# Mutating a minibinder against a bacterial histidine kinase

The target was a bacterial histidine kinase, or possibly one domain of it: MTPDVDRFYRTLACEAADAIIYADAEGRIGFWNKGAERVFGFSAAEAMGQPLDIIIPQNLRERHRLGYTGTVQSGKTRYGAGDLLAVPAQRKDGTRISVEFTILPFRDRTGRILGIAAILRDVTKRFEEMKALRRAAAARQAPQPDSRRAVVAPCEERAR

The starting design was a minibinder of 81 residues: GDKVIQLFSGTYRFVLIQDDSGRIRIRIYNRGRYEREHSADELDPEVRRMIEDLFADPDLYDKVADDIAFFLILPFILNPN

The target site combined a helix (N59, L60, R63, H64), a loop (R78 to L84) and a strand (L85 to P88), with basic R96, K131 and R135 nearby. The binder's second helix laid hydrophobic and acidic side chains across this surface, while its strands and loops met target G82 to A86.

All structures and changes in binding described here were computed, not measured.

## 1. V15->I

With V15->I, predicted binding was essentially unchanged. Neither side chain at this position in the binder's second strand made a lasting target contact, and the starting design remained the running best.

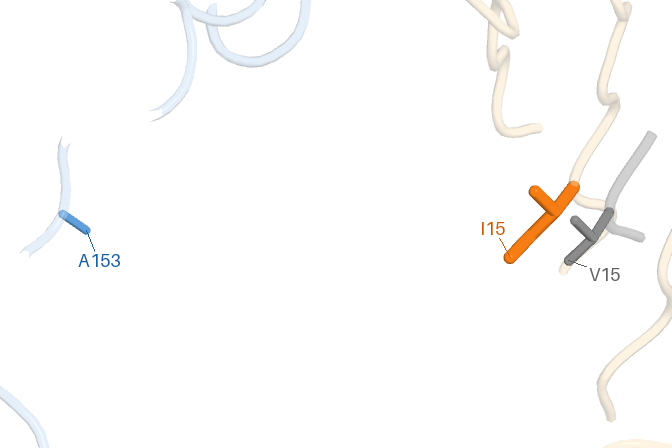
V15->I near target A153, with the old side chain gray, the new one orange and target residues blue. The close-ups each come from a single predicted structure, whose polar contacts are dashed; the discussion ignores those that don't recur across predictions.

## 2. Q6->E

The predicted effect of Q6->E was neutral, and it was not kept. Glutamine in the binder's first strand had only grazed target V151 and V152, and glutamate found no steady partner.

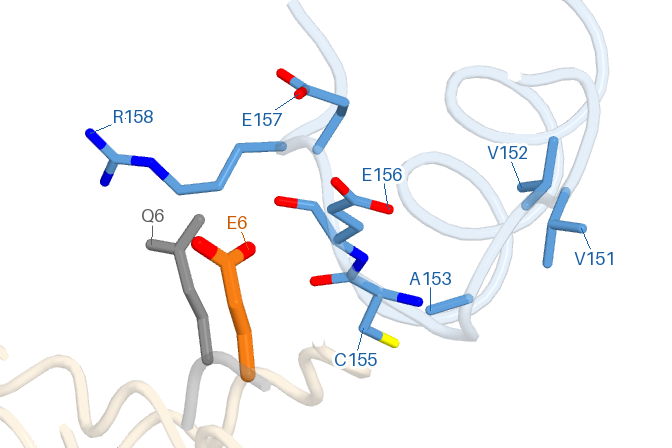
Q6->E with target V151, V152 and nearby residues.

## 3. R31->Y + D67->P

R31->Y + D67->P was predicted to impair binding severely and was discarded. Binder R31 and D67 had formed salt bridges with target D83 and R96, respectively, and the variant could not be placed reliably. Losing either charge, or distorting the second helix with proline, could have been responsible.

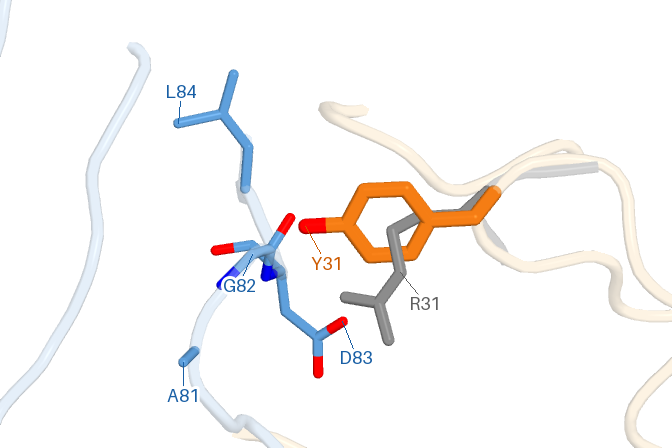
R31->Y laid onto the earlier design's pose, beside target G82, D83 and L84.

## 4. E37->G + F76->S

E37->G + F76->S left predicted binding about the same and was not adopted. Binder position 37 held no steady contact in either form. In a shifted pose, S76 in the second helix reached target L66, with no evident net benefit.

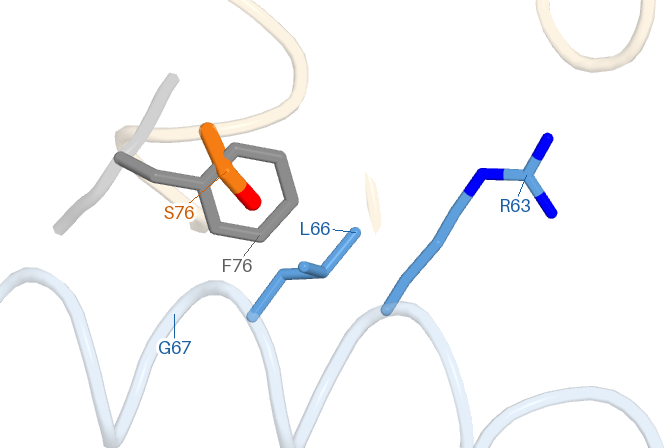
F76->S with target R63, L66 and G67.

## 5. T11->N

T11->N was predicted to improve binding greatly and became the running best. In this binder loop, both residues rested against target L84 and hydrogen-bonded to its backbone. The pose shifted, however: binder Y12 gained packing and a hydrogen bond with target D83, and binder D44 settled against target R63, while binder L74 left target H64. Asparagine adopts turn conformations more readily than threonine, so it may have helped by positioning its neighbors.

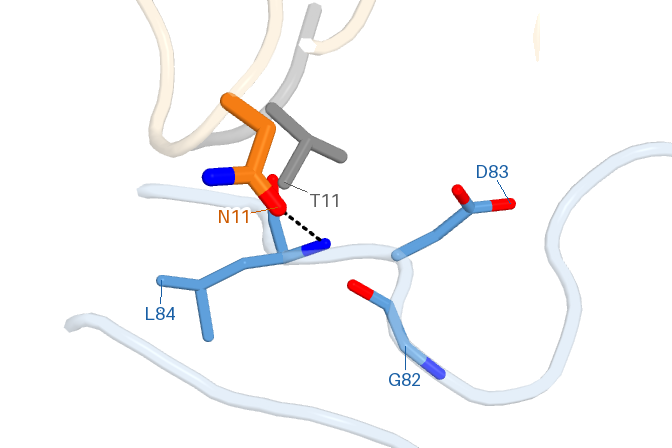
T11->N beside target G82, D83 and L84.

## 6. D53->N + P80->A

Predicted binding was weaker with D53->N + P80->A, and the pair was dropped. Binder position 53 had no lasting partner, while proline and alanine at 80 both lay against target R78. These contacts did not explain the loss.

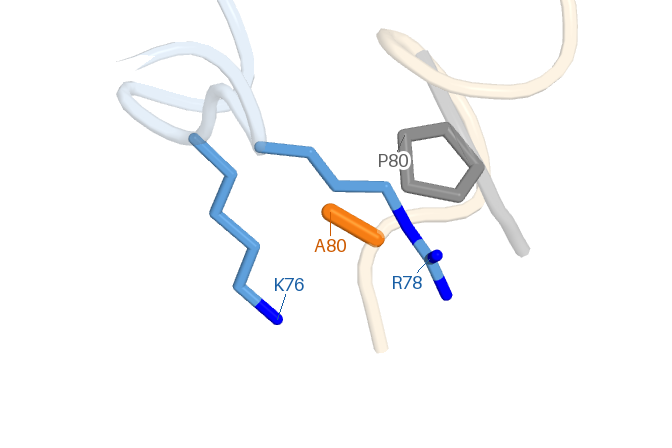
P80->A with target K76 and R78.

## 7. F71->Y + L74->F

F71->Y + L74->F had little predicted effect and was not retained. In the binder's second helix, Y71 preserved packing against target L60 and R63 and added a hydrogen bond to the N59 backbone. Binder F74 reached target G70 as well as G67. The pose moved and binder N11 lost a hydrogen bond to target L84, so gains and losses may have canceled.

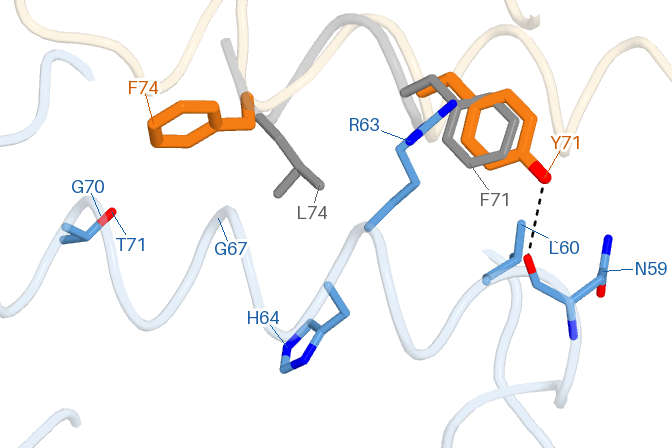
F71->Y + L74->F with target N59, L60, R63, G67 and G70.

## 8. G10->Y + Y29->F

G10->Y + Y29->F was predicted to destabilize the complex greatly and was rejected. No dependable pose emerged. Binder Y29 had lacked steady contacts, whereas G10 had skimmed target L84 to A86. A ring may have crowded that loop, although neither mutation was tested alone.

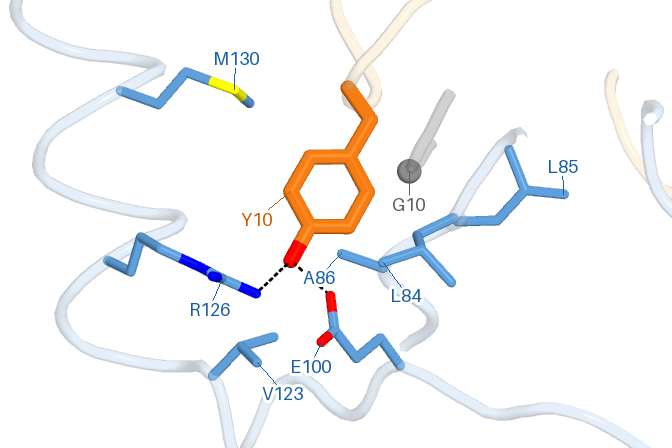
G10->Y with target L84, L85, A86 and E100.

## 9. D62->W + F70->Y

Predicted binding was sharply reduced by D62->W + F70->Y, so neither was kept. Binder W62 lay against target K131 and R135 but gave up the salt bridge to R135. Binder Y70 retained phenylalanine's target neighbors, L60, H64, V87 and P88. The lost charge, a hydroxyl in this largely nonpolar patch, or both could have been costly.

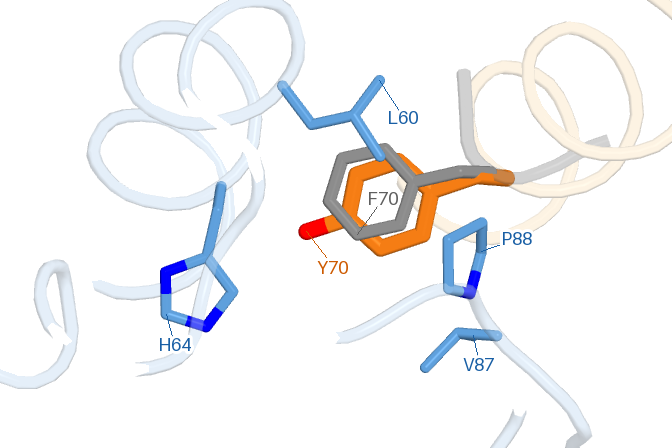
F70->Y among target L60, H64, V87 and P88.

## 10. N30->Y

The predicted effect of N30->Y was strongly negative, and the running best stood. Tyrosine in the binder's third strand still hydrogen-bonded to target D83 and also reached the G82 backbone. Yet the pose shifted, costing binder N11 and R31 hydrogen bonds to target L84 and G82, and binder Y12 its packing against D83. The larger side chain probably displaced its neighbors.

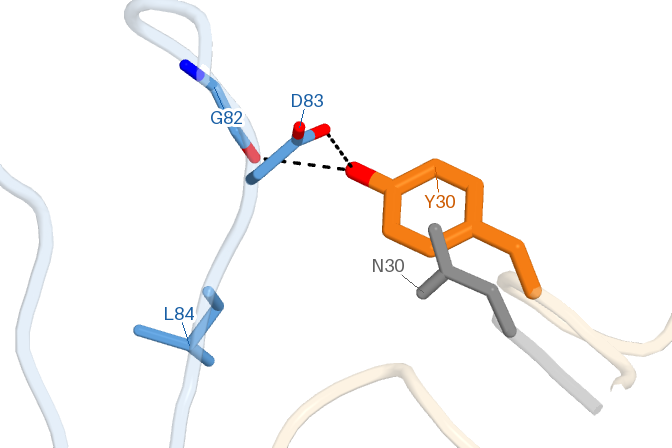
N30->Y beside target G82, D83 and L84.

## 11. P80->A

Alone, P80->A was predicted to impair binding greatly and was set aside. Alanine near the binder's end only brushed target R78, where proline had rested. In the altered pose, binder N11 lost packing and a hydrogen bond with target L84, suggesting that the effect spread across the interface.

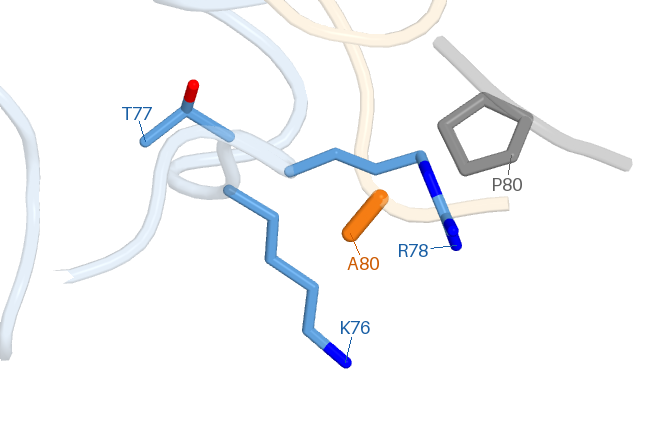
P80->A near target K76, T77 and R78, with the old binder laid onto the new pose.

## 12. R36->W + D67->W

R36->W + D67->W made predicted binding far weaker and was discarded. Replacing binder R36 removed a like charge near target R78, but replacing D67 sacrificed its bonds to target N59 and R96. With two mutations and no trustworthy pose, the cause remained uncertain.

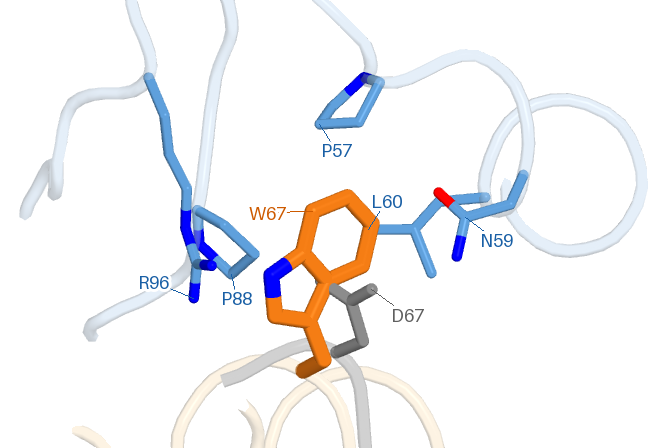
D67->W with target N59, L60, P88 and R96.

## 13. L74->M

L74->M was predicted to destabilize the complex and was not adopted. Methionine in the second helix touched target H64 instead of G67. Binder V47 left target R63 and binder N79 lost a hydrogen bond to target T71, which may have outweighed the new contact.

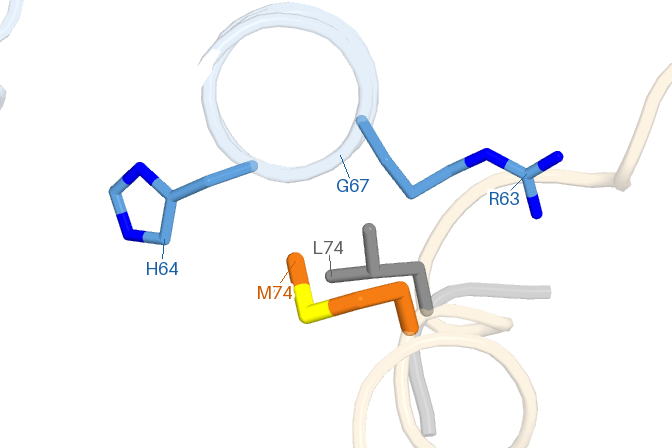
L74->M with target R63, H64 and G67.

## 14. L78->V + N79->H

With L78->V + N79->H, predicted binding was reduced, and the running best stayed. The shorter valine scarcely reached target Y79, against which leucine had packed. Histidine lost asparagine's hydrogen bonds to target G67 and T71. Either mutation could have loosened this end of the binder.

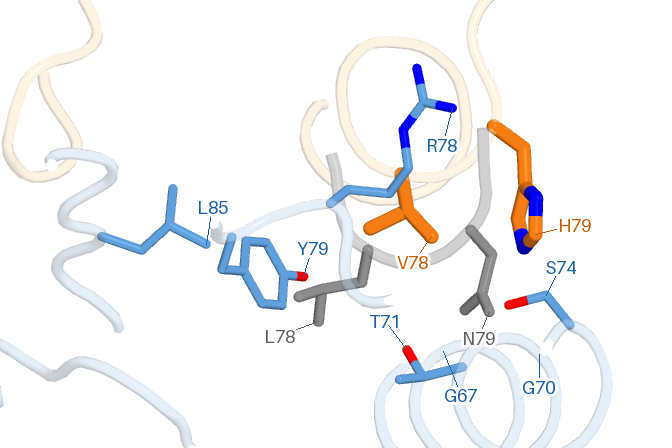
L78->V + N79->H with target G67, G70, T71, R78 and Y79.

## 15. P75->E + P80->A

Predicted binding was stronger with P75->E + P80->A, and both joined N11 in the running best. Binder E75 made no steady contact, but the pose shifted and A80 met target K76 rather than R78. Binder L74 regained target H64, and the backbone of binder L78 hydrogen-bonded to target T71.

P80->A had been unfavorable alone, so its effect evidently depended on position 75. Removing that proline may have let the second helix settle differently, though P75->E was never tested separately.

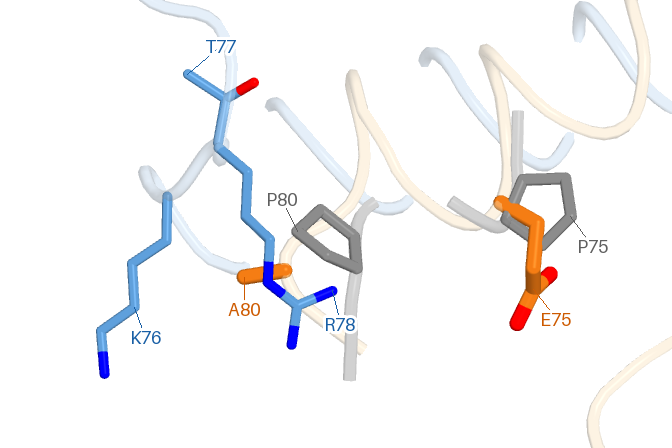
P75->E + P80->A with target K76, T77 and R78.

## 16. F55->L

F55->L left predicted binding effectively unchanged and was not carried forward. Neither residue, in the binder's first helix, engaged the target consistently.

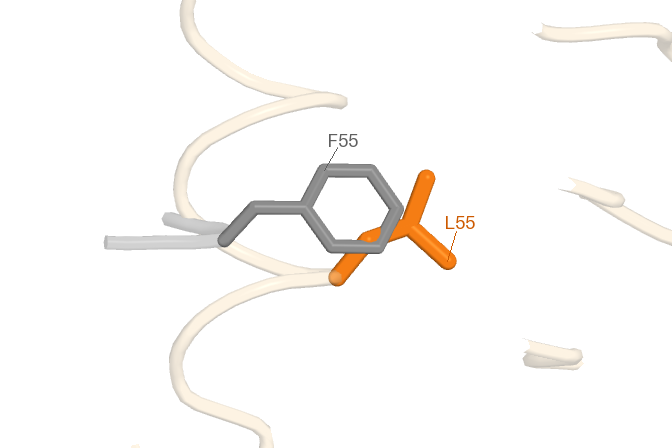
F55->L, with no target residue close enough to be drawn.

## What the target wants from a binder

The overall best design carried T11->N + P75->E + P80->A: GDKVIQLFSGNYRFVLIQDDSGRIRIRIYNRGRYEREHSADELDPEVRRMIEDLFADPDLYDKVADDIAFFLILEFILNAN

Its predicted binding was far stronger than that of the starting design, and its interface was modelled with confidence.

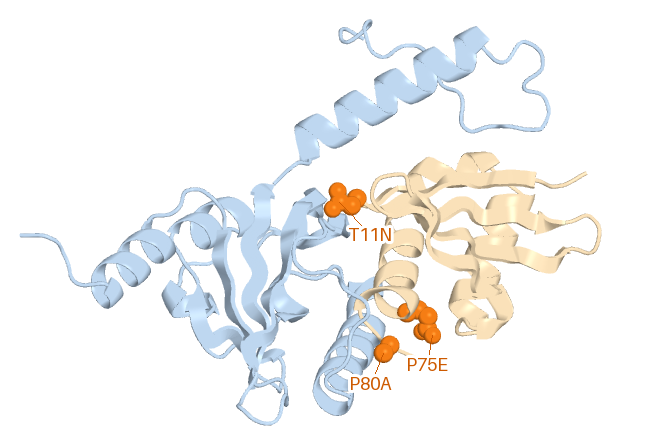
The final complex, with the target pale blue, the binder pale orange and side chains that differ from the start as orange spheres.

The predictions favored a hydrophobic helical face bordered by acids. Binder F70, F71, I73 and L74 covered target L60, R63, H64, L85, V87 and P88, while binder I77 and L78 met target Y79. Binder D62, D66 and D67 paired with target R135, K131 and R96, respectively, and binder D44 and E46 with target R63. Several of these roles rested on modelled contacts alone.

Along target G82 to A86, the favored binder offered hydrogen bonds from S9, N11, Y12, N30 and R31, with asparagine at 11 giving the clearest predicted gain. Alanine at binder position 80 was favored only alongside glutamate at 75.

The predictions argued against tyrosine at binder position 30 and methionine at 74. Less certainly, because those mutations came in pairs, they favored keeping G10 small, F70 nonpolar, R31, D62 and D67 charged, and L78 and N79 intact.